Q: What is the target, and where is its site?

A: It is an HTH lacI-type domain-containing protein from Frankia sp. BMG5.23, possibly just one domain of it. The site spans helices and loops toward the chain's C-terminal end.

Q: Here is the target: MGDTVPDSPVSVHTVVRVSGWTGTGYHLRMANPPNLDALRALAEKVETAERTLDDARRERDEAIRDVRKATTHTVDEIAEAARVSPSTVKTVIRGIR

And the starting design, an 87-residue minibinder: PSVIERIAAVYAAEFRADPELRRTFRRLVREEGGSLAKLIEFIAIMFEGEDDAESKYLLRALRRMSEEERRRLVRRVERALREVEAQ

Predicted starting complex, target first:
């Protein structure tokens, strides 16, 4: 198995070994120059992460309502499990958006 | 400090600790057209069902506020949110 070879990129070691270098870019010439296409791709990545987070929040909120309806757990117990404040649980249960 | 300032201080701490609460308040301000009644209902939730004397006092005081005082309260809580988000 060849995966026992150190996977530390060779590029990491070159800059650290030599003090006083002003051209810190020499040790990692991996990235293209900054450009608008790369920035647009990052913006899309952020938007996708935001949508994923919103979906997870909706799913968690529905689970909070399900637990409240199907069990006798207190607001404090639900808040601890969901990792939100009791105030947030109250808003979810009351349907305040 | 006034009742409005005491309530705002509670909300500043709650907003700092709970991003879900911030998100909910922002949505109510924007999506509900800033309905005063709904925003006051949201603000009151923090104090409902709490056993401590301060929460009971602040809830009673909130329920006695005039419409103008309620508008000032909402604006002050909005400011608290902006201050928390600016940090």
């Amino acid at each position: 198995m060849g995966d026992t070879v150190p996977d530390s990129p060779v590029s990491v070691h070159t800059v650290v070994r030599v003090s006083g270098w002003t051209g810190t870019g020499y040790h990692l010439r991996m990235a293209n120059p900054p450009n608008l296409d790369a920035l647009r791709a990052l913006a899309e990545k952020v938007e996708t992460a935001e949508r994923t987070l919103d979906d997870a929040r909706r799913e968690r909120d529905e689970a909070i309502r399900d637990v409240r309806k199907a069990t006798t757990h207190t607001v404090d117990e639900i808040a601890e499990a969901a990792r939100v404040s009791p105030s947030t649980v109250k808003t979810v249960i009351r349907g305040i958006r | 400090p006034s009742v409005i300032e005491r309530i705002a201080a509670v909300y500043a701490a709650e907003f700092r600790a709970d991003p879900e609460l911030r998100r909910t308040f922002r949505r109510l301000v924007r999506e509900e057209g800033g309905s005063l009644a709904k925003l006051i209902e949201f603000i009151a939730i923090m104090f409902e069902g709490e056993d401590d004397a301060e929460s009971k006092y602040l809830l009673r005081a909130l329920r006695r506020m005039s419409e103008e005082e309620r508008r000032r309260l909402v604006r002050r809580v909005e400011r608290a949110l902006r201050e928390v988000e600016a940090q």

How are its variants judged?

A: Every structure and every effect on binding is a computational prediction, not a measurement. Each variant is built from and compared with the reference, the best design so far.

Q: If M46F, in the binder's helix 3, were the only difference from the start, would predicted binding stay the same?

A: No, it would increase. The start has no reliable placement on the target, whereas F46 makes a backbone hydrogen bond to the target's K90. That bond needs no particular side chain, so the rigid ring may help indirectly, by settling the helix. M46F is carried forward.

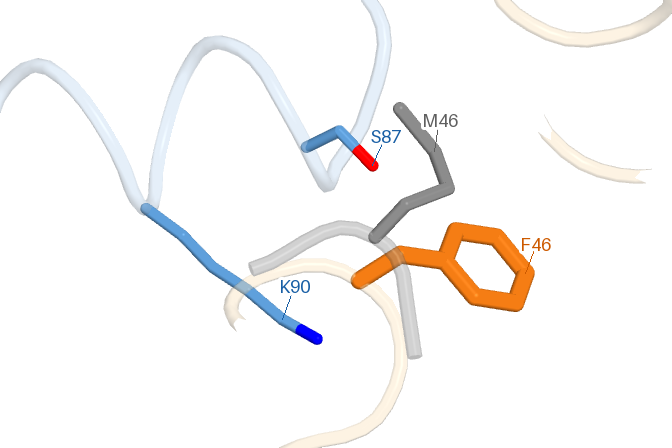
M46F near target S87 and K90, with the old side chain gray, the new one orange and target residues blue. Each close-up shows one of several predicted models, with close polar atoms joined by dashes; the discussion ignores those that don't recur across predictions.

Q: What is the verdict on E20Y, R23E and T24I together in helix 2: help, hindrance or neither?

A: A predicted help. E20's salt bridges to the target's R57, R60 and R97 give way to Y20, which packs against R57, D61 and T88 and hydrogen-bonds to D61. R23E removes a positive charge near the target's R57 and R97, plausibly easing repulsion. T24 only grazes the target, while I24 rests on its T91. Elsewhere, binder R27 gains a salt bridge to target D54, and binder F42 leaves target I96. No single mutation can take the credit, and all three join the reference.

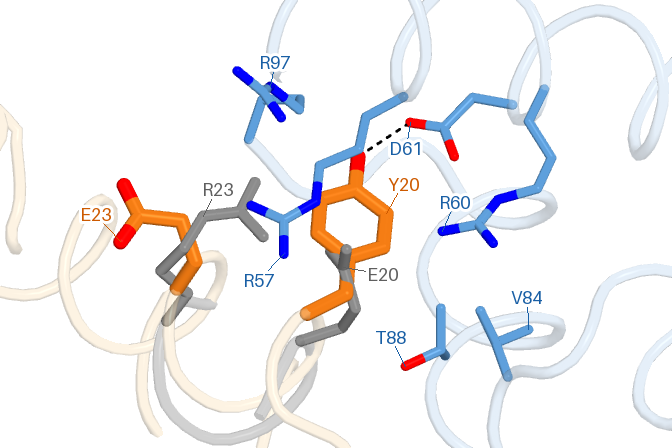
E20Y and R23E with target R57, R60, D61, T88 and R97.

Q: Is binding lost with I45Q, in helix 3?

A: Yes, predicted binding declines. I45 packs against the target's K90, T91, R94 and I96. Q45 makes a backbone hydrogen bond to K90, but keeps only the packing on T91 and I96. A polar amide probably suits the nonpolar stems of lysine and arginine less well. I45 stays.

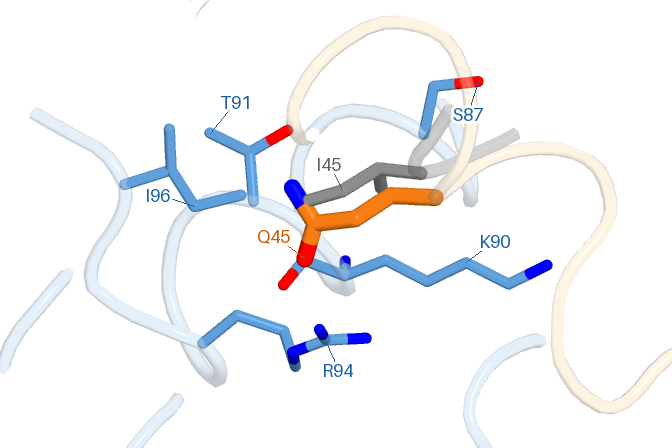
I45Q with target K90, T91, R94 and I96.

Q: Does combining L28V, I45D and E48M weaken binding?

A: Yes, sharply in the prediction, and no dependable pose remains. In the reference, L28 in helix 2 lies against the target's I96 and R97, I45 covers the patch around its T91, and loop residue E48 forms a salt bridge with its R94. Shortening the leucine, charging a packed position and removing an acid could each contribute.

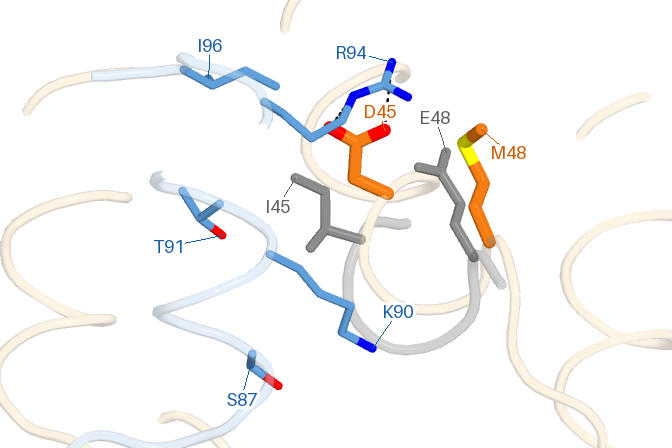
I45D and E48M with target K90, T91, R94 and I96.

Q: Is binding diminished in the variant with R27H, L28A and E50D?

A: Yes, it is predicted to be greatly diminished. Neither H27 nor A28 touches the target consistently, so the bridge to its D54 and the packing on its I96 and R97 disappear. Loop residue D50 still pairs with target K90. Binder Y20 picks up target R97, while binder L21 and E41 lose target T88 and I96, respectively. The shorter side chains may lack reach, but their effects cannot be separated here.

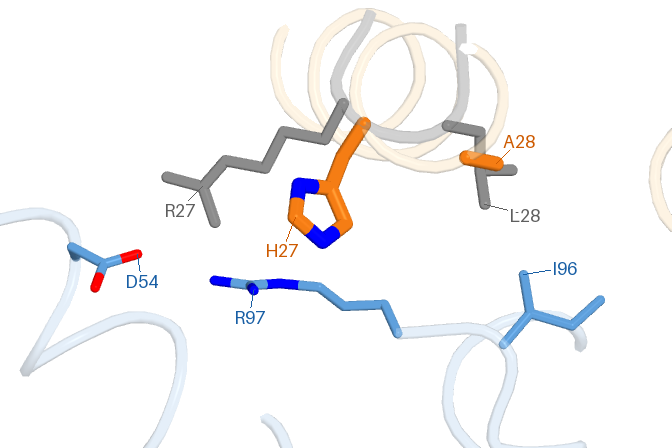
R27H and L28A with target D54, I96 and R97.

Q: With R27H, I45W and E50A as the only differences, would binding hold steady?

A: No, it is expected to fall steeply, and the binder's placement becomes uncertain. The mutations remove the charges that pair with the target's D54 and K90, and put a large ring where I45 fits. Lost attraction and crowding are both possible causes.

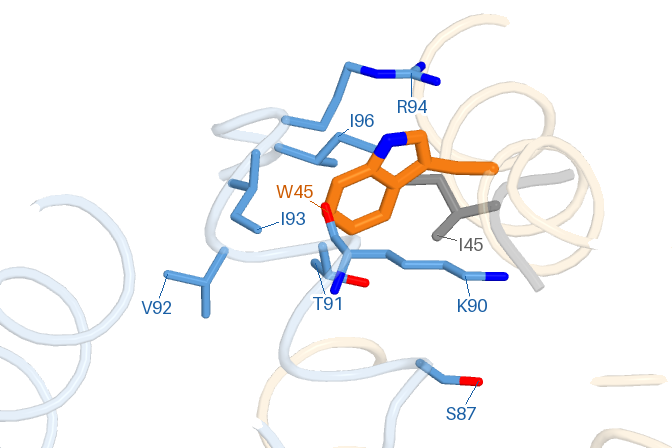
I45W, with the variant laid onto the reference's pose, beside target K90, T91, R94 and I96.

Q: And E50D alone: help, hindrance or neither?

A: A predicted hindrance. Both acids form a salt bridge with the target's K90, so the contacts don't explain it. Aspartate is one carbon shorter and might strain the loop to reach. E50 stays.

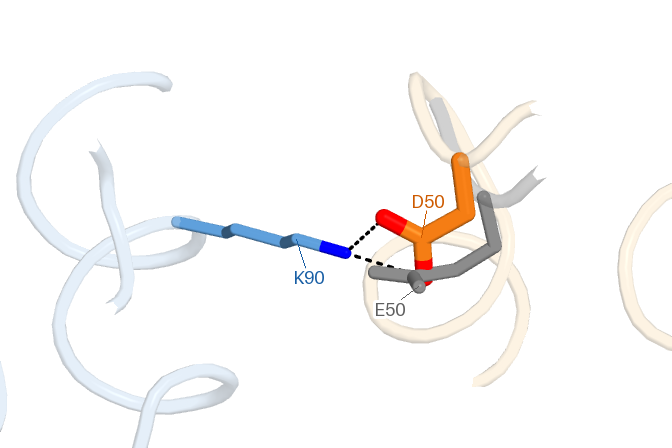
E50D with target K90.

Q: Does Y20D cost any binding?

A: Yes, computed binding drops heavily, with no trustworthy pose. Aspartate cannot supply the ring that lies against the target's R57, D61 and T88. It might suit the nearby arginines, but it could also repel D61, the tyrosine's hydrogen-bond partner.

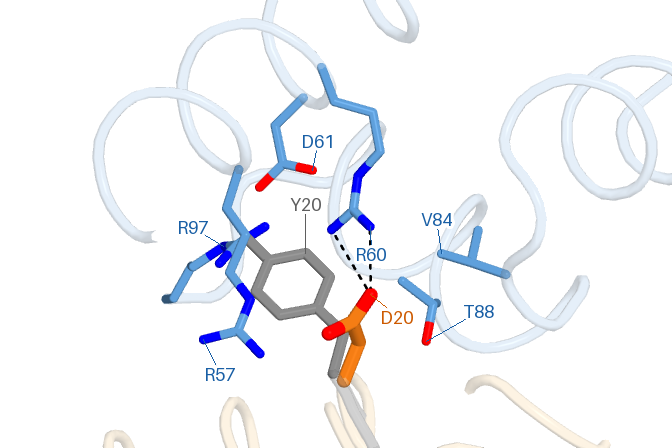
Y20D with target R57, R60, D61 and T88.

Q: Does L21N, in helix 2, weaken binding?

A: No, it strengthens predicted binding greatly. L21 packs against the target's S87 and T88, whereas N21 hydrogen-bonds to T88. A small amide seems to suit these hydroxyl-bearing residues better than a hydrocarbon does. Binder F46 now rests on S87, and binder E14 shifts its hydrogen bond from S87 to target S85. This variant becomes the reference.

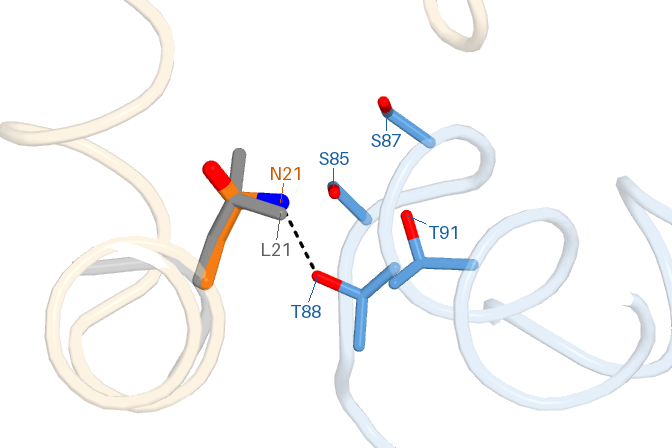
L21N with target S85, S87, T88 and T91.

Q: Is binding diminished by D18S, in the loop before helix 2?

A: Yes, severely according to the prediction, which no longer places the binder reliably. D18 packs against the target's V84 and S85 and hydrogen-bonds to the S85 backbone and the S85 and T88 side chains. A carboxylate can accept several hydrogen bonds at once, which serine's short, lone hydroxyl probably cannot match.

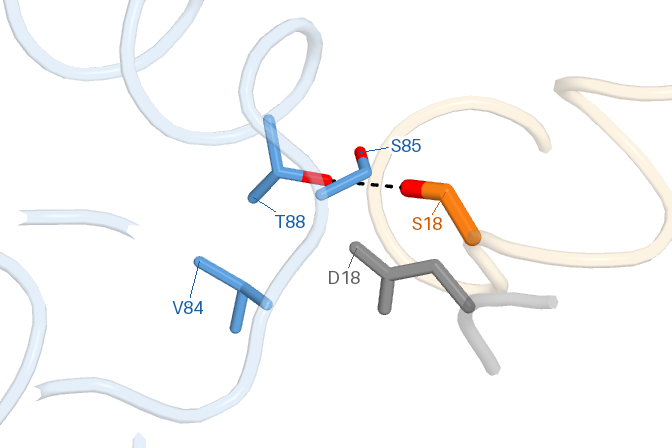
D18S with target V84, S85 and T88.

Q: If E48N were the only change, would binding remain the same?

A: No, modelled binding would decrease greatly, leaving no credible pose. E48 makes a backbone hydrogen bond to the target's K90 and a salt bridge to its R94. Asparagine is shorter and neutral, so polarity alone appears insufficient.

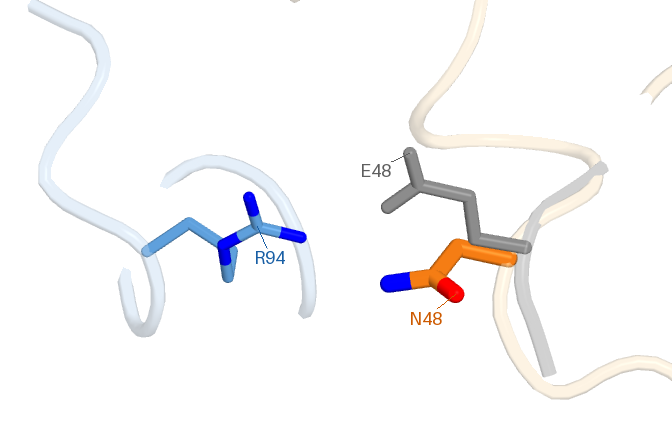
E48N with target R94.

Q: Would you call F42L, in helix 3, a help, a hindrance or neither?

A: A major hindrance in the prediction, with the docking left in doubt. F42 packs against the target's T91. Leucine is also hydrophobic, which suggests that the ring's size or flat shape matters, at the interface or within the binder's own fold.

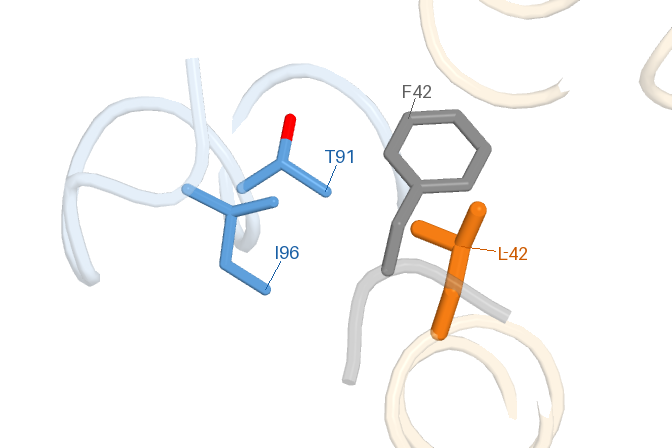
F42L with target T91 and I96.

Q: Is binding lost with E48I?

A: Yes, predicted binding declines steeply, and no convincing complex forms. Isoleucine cannot form the salt bridge to the target's R94. Asparagine and methionine lack the charge too, although methionine comes only with other mutations, so the acid is the likely requirement.

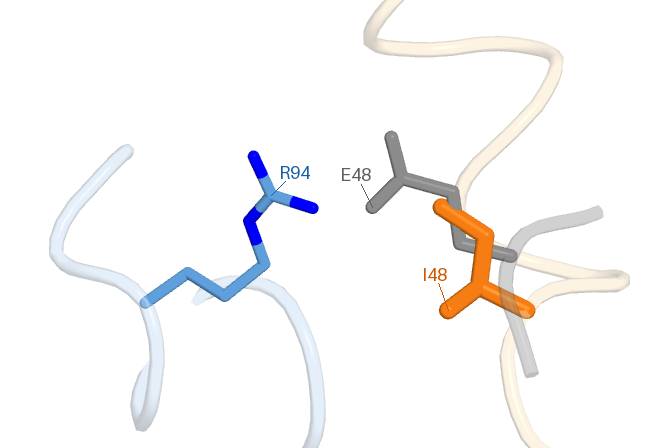
E48I with target R94.

Q: Does I24Y weaken binding?

A: Yes, it is expected to weaken it greatly, and the pose becomes unreliable. I24 sits against the target's T91, as do binder F42 and I45. A tyrosine may simply be too large for that shared space.

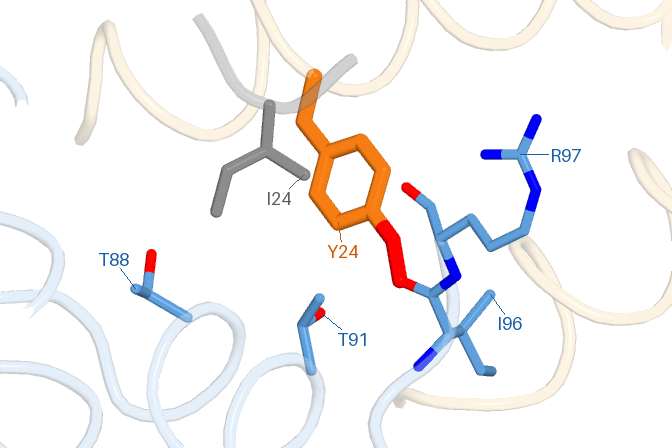
I24Y with target T88, T91, I96 and R97.

Q: Is binding diminished by E50D now that the reference carries N21?

A: Yes, and this time the predicted loss is large. The salt bridge to the target's K90 again survives, so the contacts leave the drop unexplained. Glutamate is favored in both backgrounds.

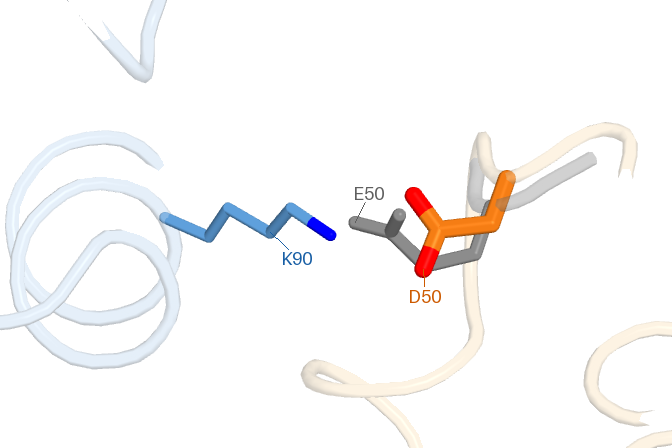
E50D with target K90.

Q: With Y20Q, F46M and F47Q together, would binding be unchanged?

A: No, computed binding would fall a long way, without a dependable pose. Three aromatic rings go: Y20 from beside the target's R57, D61 and T88, F46 from its S87, and F47, which only brushes its K90. The result agrees with the earlier preferences for Y20 and F46, but isolates no cause.

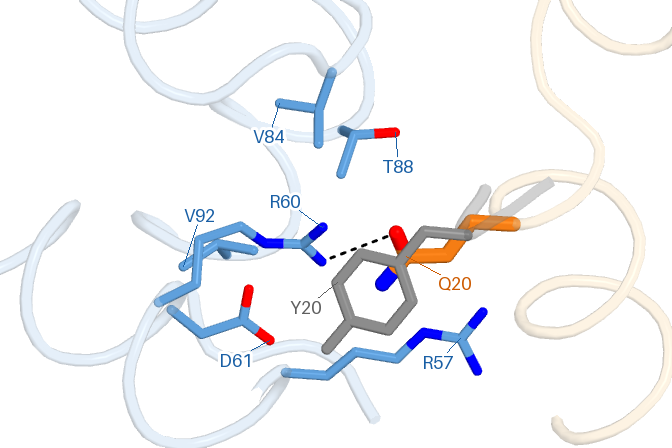
Y20Q with target R57, R60, D61 and T88.

Q: Which design is best overall?

A: The one carrying E20Y, L21N, R23E, T24I and M46F. It is predicted to bind far better than the start, with a confidently modelled interface.

Its sequence is: PSVIERIAAVYAAEFRADPYNREIFRRLVREEGGSLAKLIEFIAIFFEGEDDAESKYLLRALRRMSEEERRRLVRRVERALREVEAQ

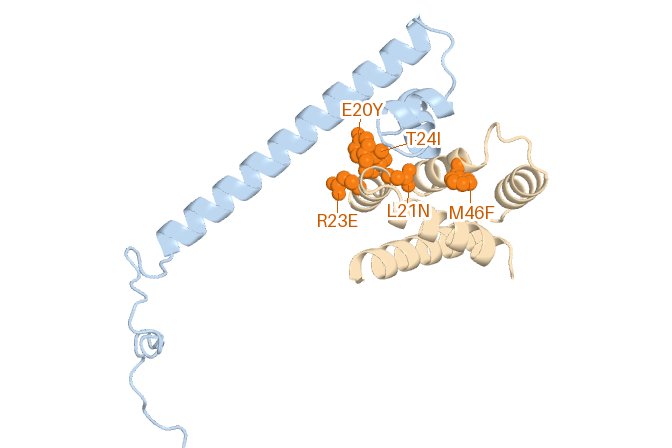
The final complex, with the target pale blue, the binder pale orange and side chains that differ from the start as orange spheres.

Q: So what does this target want from a binder?

A: The predictions favor small hydrogen-bonding groups at the target's S85 and T88, supplied by binder D18 and N21, with E14 alongside. Around the target's T91 and I96 they favor well-fitted hydrophobic side chains: isoleucine at binder positions 24 and 45 and phenylalanine at 42. Rings are also preferred at binder 46, against target S87, and at 20, where tyrosine both packs and bonds to target D61.

The target's K90 and R94 call for glutamates at binder 50 and 48, and binder E41 also pairs with R94. Binder R27 meets target D54, L28 lies on I96 and R97, and K38 bonds to the R97 backbone, though none of these three is varied alone.

The predictions argue against shortening or neutralizing those glutamates, shrinking D18, replacing the rings at 20, 42 or 46, and placing leucine at 21, a bulky ring at 24 or a polar side chain at 45.